The target is a DUF1934 domain-containing protein from Eubacteriales, possibly just one domain of it: MTKDVIISLTGFQFMQEDGEPEPVAVVTGGQYYFKNGTHYLIYDELVEGFSGSTHNIIKFRPDRLQVHKKGLINVEMIFEEGKKTSASYMTPLGVIDMGLAATGFSLEEEENRIQFHVEYSLSVDQAYSADCRIDLEIRSKEEGNFRLDEGIEKKTEE

The starting design is a 66-residue minibinder with three helices: SMTIFELIDFYAPKFKEGIKNVNFNIFLAIIKDILIFMGPDDDDDEKVTDEEIEERVKELYEKYKQ

Computed backbone of the complex, before any changes:
Amino acid sequence: MTKDVIISLTGFQFMQEDGEPEPVAVVTGGQYYFKNGTHYLIYDELVEGFSGSTHNIIKFRPDRLQVHKKGLINVEMIFEEGKKTSASYMTPLGVIDMGLAATGFSLEEEENRIQFHVEYSLSVDQAYSADCRIDLEIRSKEEGNFRLDEGIEKKTEE
Amino acid sequence: SMTIFELIDFYAPKFKEGIKNVNFNIFLAIIKDILIFMGPDDDDDEKVTDEEIEERVKELYEKYKQ
Repeated sequence: MTKDVIISLTGFQFMQEDGEPEPVAVVTGGQYYFKNGTHYLIYDELVEGFSGSTHNIIKFRPDRLQVHKKGLINVEMIFEEGKKTSASYMTPLGVIDMGLAATGFSLEEEENRIQFHVEYSLSVDQAYSADCRIDLEIRSKEEGNFRLDEGIEKKTEE
Repeated sequence: SMTIFELIDFYAPKFKEGIKNVNFNIFLAIIKDILIFMGPDDDDDEKVTDEEIEERVKELYEKYKQ
């Protein structure tokens, strides 16, 4: 895995119309590190019309996922099998209180591709409960395998 | 399980007062992040496009921004 990577983070999948899935996803460039059995991802999310960003640090290993967001969105979500955790998802719009109970993890590593999956039970403000899934894919940012360009999932004016 | 539009309709009213202080792009970005981490599994979420999500979020934004 190269240090410069393309990150695809999805929790929701749509039926494609043109032969590719169009999930609700973050598809962005970022930095990858591996140290002491833990995978690290660092990336920023920019929003048009907002002068700042959301800085993301994702840490994962075969039995744990941690998502730390700071900026427009402020939250720390911890997914550990066999534990219930809580998170306050803070935004300028308001705060959502989350309960998280991870139920399964899957990690597949290749030289230039990592796939990581988490299944969990979610509770929100005692008014909503769901079984959820996060899919994380990381690819080396080399010309031979994958390129982040404006045409991948933006569907803007190519 | 809820559809993605039911989820959007569930979350958007919770932000009714805060939406007056943000632009559409900020509101859309937050809703999309919520759908990633707080949406149900993908078993029931066929046939919804990114454009359809943006359109629904825009309707709610215009409704509450007043």

The site spans several target strands and their loops, where hydrophobic residues such as Phe12, Tyr89, Leu93 and Ile96 mix with charged ones such as Glu45 and Lys69. Every structure and outcome here is a computed prediction, untested by experiment. Each step swaps residues in the binder and is compared with the reference, the best design so far.

Swapping Phe15 to Gln, Asp45 to Glu and Glu51 to Asp would impair recognition of the target. True? True, predicted recognition suffers. In helix 1, Phe15 lies across target Leu93, Gly94 and Ile96, while polar Gln reaches only Leu93. Glu45, in the long loop after helix 2, finds target Phe14, and position 51 in helix 3 stays clear. The lost hydrophobic cover is a likely cause, though not isolated.

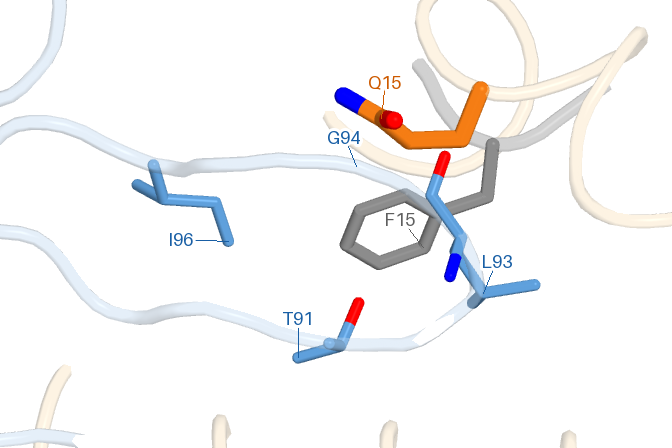
Phe15 to Gln beside target Thr91, Leu93, Gly94 and Ile96, with the old side chain gray, the new one orange and target residues blue. In every panel, a dashed line is a polar contact in that particular model; the discussion ignores those that don't recur across predictions.

If Phe15 to Tyr were made alone, would the binder lose grip? Yes, its modelled grip loosens. Tyr keeps the same partners, but binder Ile4 loses target Phe14 and binder Ile34 loses target Ile96. This greasy patch may accommodate even one added hydroxyl poorly.

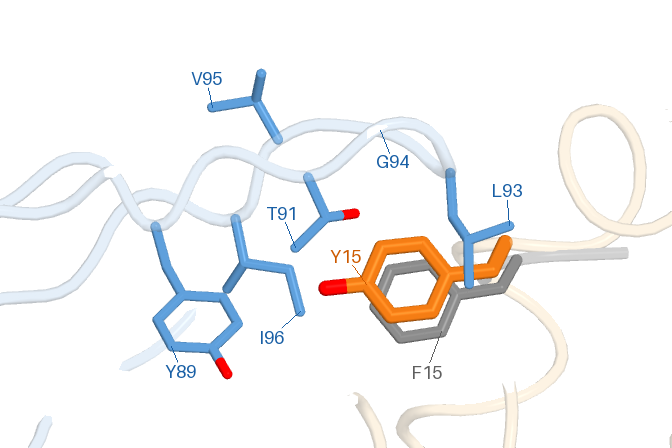
Phe15 to Tyr near target Leu93, Gly94 and Ile96.

Would Ile19 to Met, Asp45 to Glu and Glu46 to Gln make a stronger or a weaker candidate? Neither; it is predicted to be equivalent. These loop positions are peripheral. Met19 grazes target Leu93 as Ile did, position 45 makes no lasting contact, and position 46 trades a brush with target Met15 for one with Phe12. The starting design remains the reference.

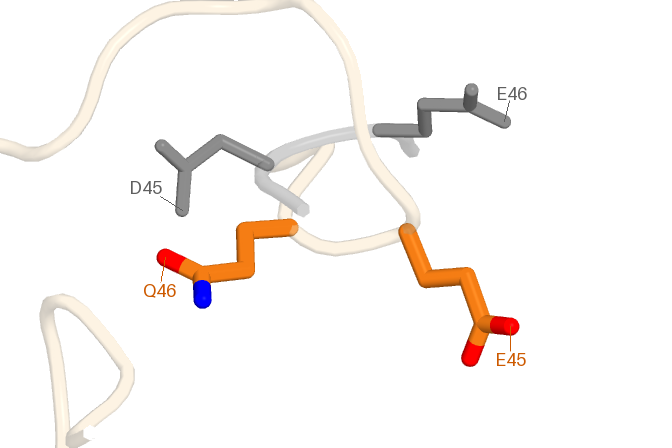
Glu46 to Gln and Asp45 to Glu, with the old binder overlaid on the new pose and no target residue near enough to draw.

Is Asp41 to Tyr harmful or helpful to the complex? Helpful, by prediction. This loop residue keeps its backbone hydrogen bond to target Asp131, and the ring now also rests against target Cys132 and Arg133. That added surface probably outweighs losses elsewhere, including the salt bridge from binder Lys14 to target Asp125. Tyr41 enters the reference.

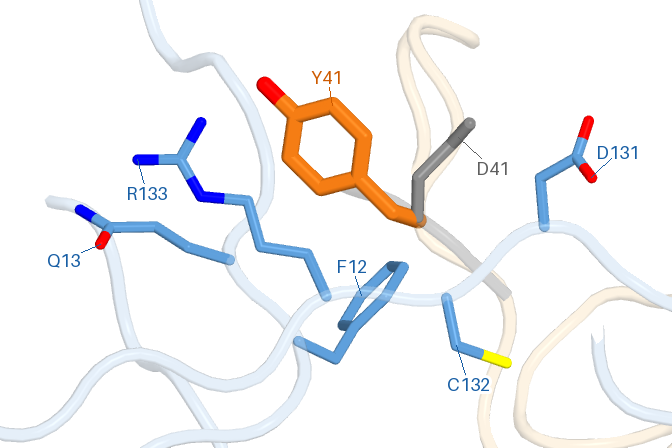
Asp41 to Tyr beside target Asp131, Cys132 and Arg133.

Asn23 to Pro, Lys32 to Pro and Asp33 to Asn would impair recognition. True? True, and the predicted drop is large. Pro23, in the loop before helix 2, gives up only faint contacts. Within that helix, Pro32 loses target Val24, and Asn33 reduces a salt bridge with target Lys69 to a hydrogen bond. Proline also lacks the backbone NH a helix needs, so distortion and lost charge pairing could both contribute.

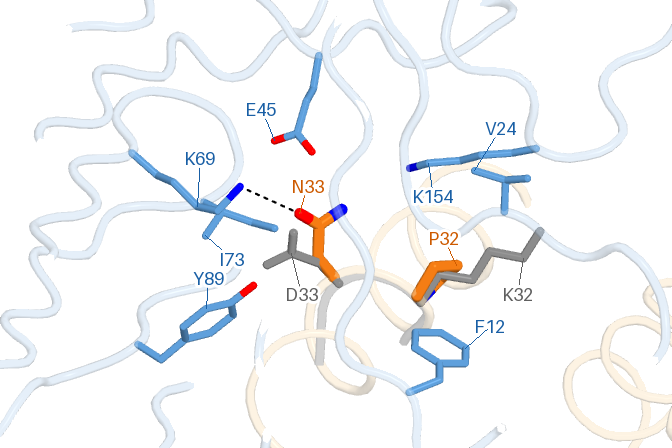
Asp33 to Asn and Lys32 to Pro, with target Val24, Glu45, Lys69 and Tyr89.

Would the Glu46 to Met variant lose grip on the target? No, its computed grip stays about the same. Glu46 has no regular partner and Met only skims target Gln13, so the extra hydrophobic surface seems to go unused. The swap is not kept.

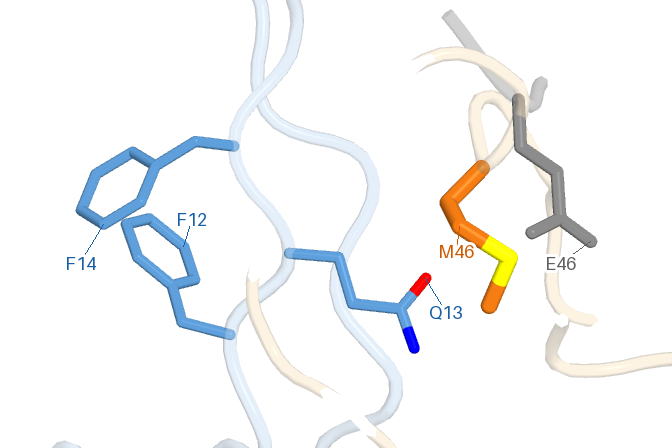
Glu46 to Met near target Phe12, Gln13 and Phe14.

Do Asn25 to Asp, Tyr41 to Phe and Asp45 to Ser give a stronger or a weaker candidate? Neither; the prediction is level, and the reference stands. Phe41 preserves Tyr's contacts, suggesting the ring matters more than the hydroxyl. In helix 2, Asp25 replaces a hydrogen bond to target Glu48 with a close like charge, at no evident net cost. Ser45 sits clear of the target.

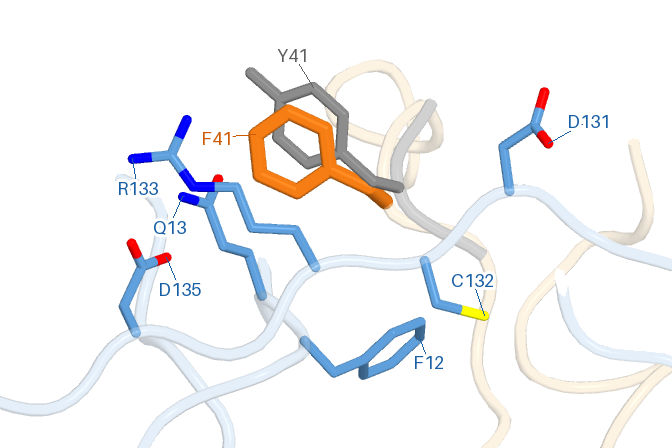
Tyr41 to Phe beside target Asp131, Cys132 and Arg133.

Are Gly39 to Leu, Glu46 to Asn and Lys47 to Arg harmful or helpful? Neither; they come out roughly neutral in prediction. Just past helix 2, Leu39 gains contact with target Phe12. Further along the loop, Arg47 lacks the salt bridge Lys made to target Asp18, and Asn46 merely skims the surface. Gain and loss may cancel, and nothing carries forward.

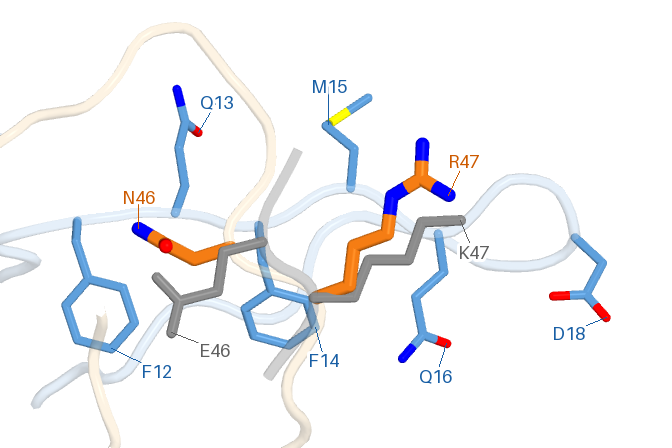
Lys47 to Arg and Glu46 to Asn near target Phe14, Met15 and Asp18.

Ile26 to Val, Asp33 to Ile and Ile53 to Phe would impair recognition. True? True, modelled recognition declines. In helix 2, the shorter Val26 keeps target Phe50 but trades Leu72 for Gly49. Ile33 can form neither Asp's salt bridge to target Lys69 nor its hydrogen bond to Tyr89. In helix 3, position 53 shifts from target Val24 to Phe14. Losing Asp33 is a plausible culprit, but the swaps cannot be separated.

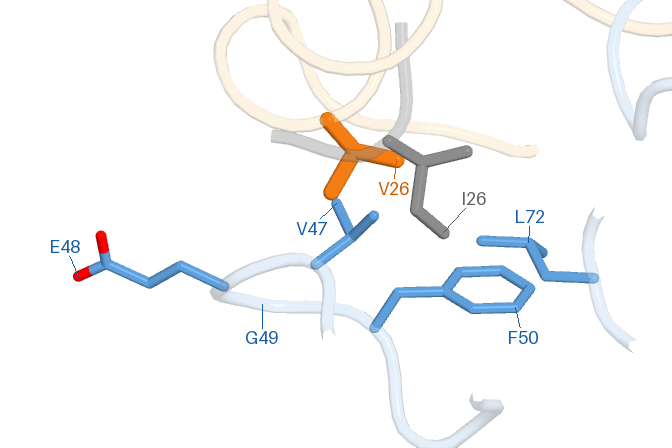
Ile26 to Val near target Gly49, Phe50 and Leu72.

With Ile36 to Tyr, Phe37 to Leu and Tyr41 to Asp, would the binder lose grip? Yes, its predicted grip falls sharply, and it can no longer be placed reliably. In the reference, helix 2 sets Ile36 against target Leu9, Gly11, Val24 and Ala25, and Phe37 among Leu9, Val67, Lys69, Met77 and Ile134. Tyr might crowd the first spot and Leu underfill the second, while the ring at 41 is also gone.

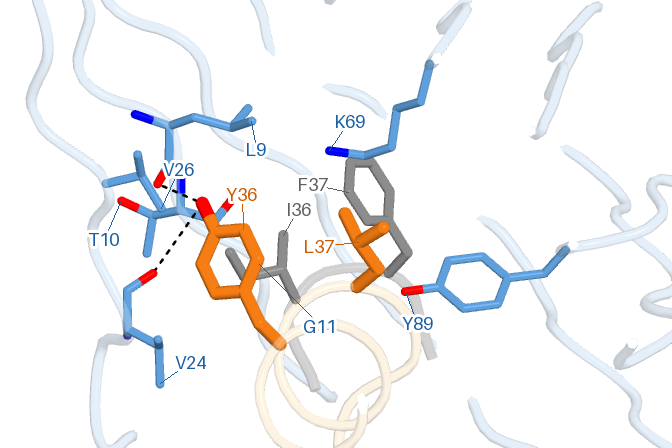
Phe37 to Leu and Ile36 to Tyr, with target Leu9, Val24 and Lys69.

Is the Phe10 to Tyr variant a stronger or a weaker candidate? Neither; it is expected to bind about equally. Both rings lean from helix 1 onto target Tyr128, so this position apparently has room for a hydroxyl. The reference keeps Phe.

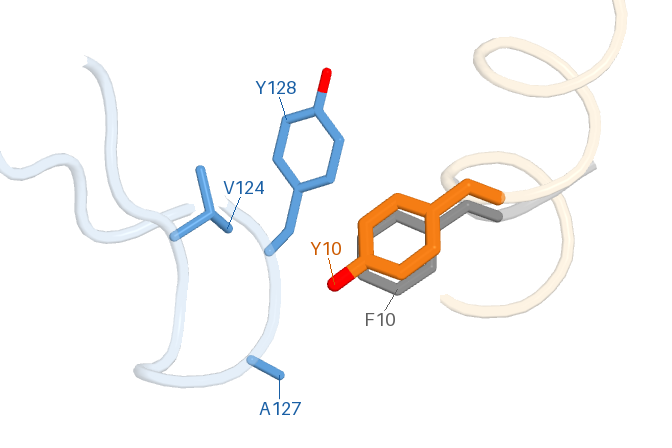
Phe10 to Tyr beside target Val124, Ala127 and Tyr128.

Do Phe15 to Asp, Lys32 to Arg and Leu35 to Ser harm or help the complex? They do severe predicted harm, leaving no trustworthy binding arrangement. Asp puts a charge where Phe covered the hydrophobic patch at target Leu93 and Ile96, which is probably costly. Lys32 and Leu35 had both met target Val24, the latter only lightly, and Ser could also weaken helix 2.

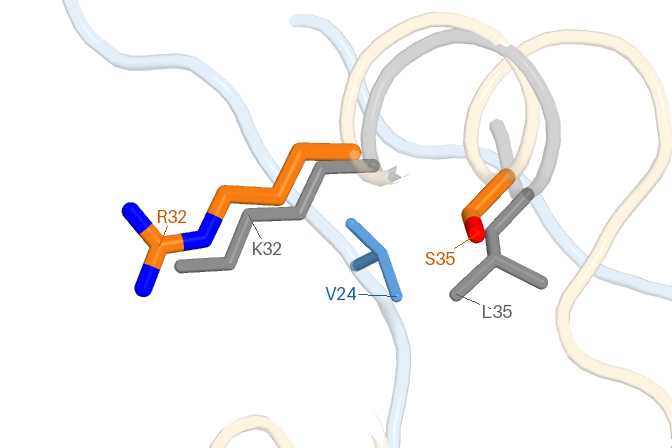
Leu35 to Ser and Lys32 to Arg near target Val24.

Phe15 to Leu, Phe37 to Asn and Asp45 to Asn would impair recognition. True? True, predicted recognition is much poorer. Leu15 falls short of target Ile96. Small, polar Asn37 retains the backbone hydrogen bond to target Tyr120, but of Phe's pocket it touches only Met77. Position 45 still just brushes target Met15, so the missing rings are the likelier explanation.

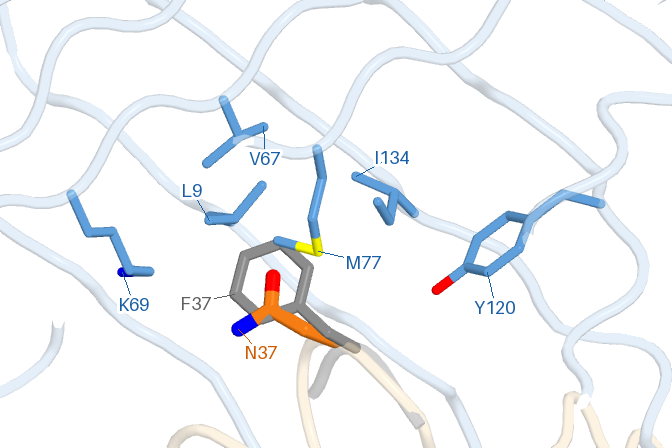
Phe37 to Asn among target Leu9, Val67, Lys69, Met77, Tyr120 and Ile134.

If Phe15 to His, Asn25 to Leu and Met38 to Gln were made, would the binder lose grip? Yes, its computed grip loosens. His15 gains a hydrogen bond to the backbone of target Leu93 but misses Ile96, and Leu25 cannot hydrogen-bond to target Glu48. At the end of helix 2, Gln38 keeps target Met98 and Leu122 while losing Tyr89 and Ile96. Polar groups seem a poor exchange for that hydrophobic contact.

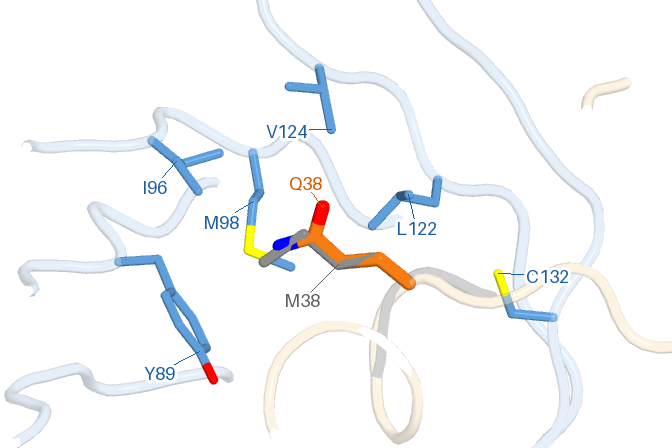
Met38 to Gln among target Tyr89, Ile96, Met98 and Leu122.

Would Gly18 to Lys, Asp44 to Gly and Asp50 to Asn make a stronger or a weaker candidate? Stronger, the prediction suggests. In the loop after helix 1, Lys18 settles against target Leu93, which Gly hardly reached, and binder Lys14 regains its salt bridge to target Asp125. Gly44 in the long loop and Asn50 in helix 3 shed faint contacts. Removing their negative charges may suit this acidic target, though no swap earns sole credit. All three join the reference.

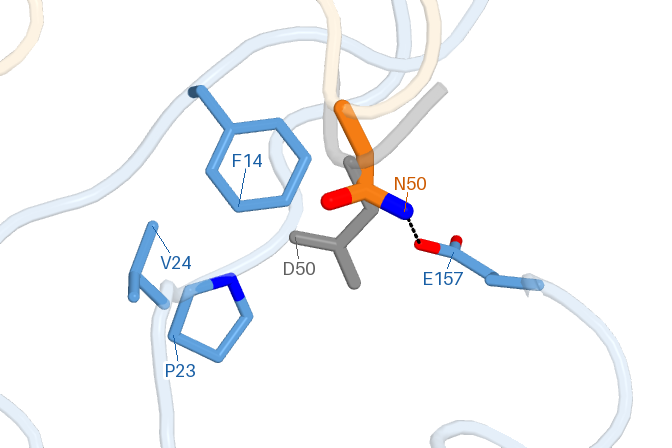
Asp50 to Asn near target Phe14, Pro23 and Val24.

Are Asp43 to Pro, Asp45 to Glu and Val48 to Ala harmful or helpful? Helpful to the modelled complex. Asp43 had no consistent partner, whereas Pro nestles against target Phe12 and Phe14 and may stiffen the long loop. Glu45 and Ala48 only graze the target. Proline offers the clearest explanation, although it is not tried alone. All three are kept.

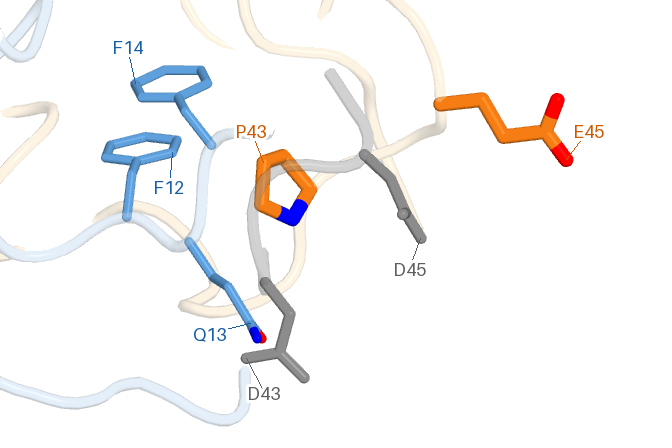
Asp43 to Pro and Asp45 to Glu near target Phe12, Gln13 and Phe14, with the old binder overlaid on the new pose.

That design is the best overall, predicted to be far better than the start and to form a well-defined interface: SMTIFELIDFYAPKFKEKIKNVNFNIFLAIIKDILIFMGPYDPGEEKATNEEIEERVKELYEKYKQ

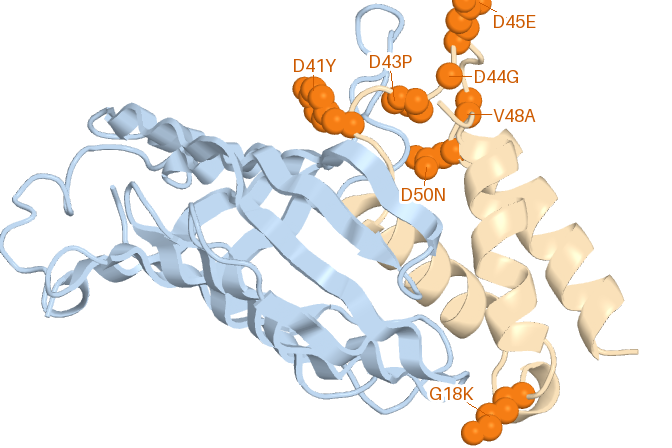
The final complex, with the target pale blue, the binder pale orange and side chains that differ from the start as orange spheres.

For this target, the predictions favor a hydrophobic face on helix 2: Phe37 filling the pocket around target Leu9, Val67 and Met77, Met38 against target Tyr89 and Ile96, and aliphatic residues at 26, 30 and 36. They favor Asp33 for pairing with target Lys69 and Tyr89. The evidence for these positions comes from contacts and grouped swaps. In helix 1 they favor Phe15 over the target's Leu93 patch, where even Tyr falls short.

The predicted gains come mainly from the loops. An aromatic ring at 41, against target Cys132 and Arg133, has the most direct support. Pro43 against target Phe12 and Phe14, Lys18 against target Leu93, and fewer acidic residues are favored as parts of combinations, while positions 45 and 46 appear tolerant. The predictions argue against polar or smaller replacements for Phe15 and Phe37, a polar residue at 38, removing the charge at 33, and proline inside helix 2.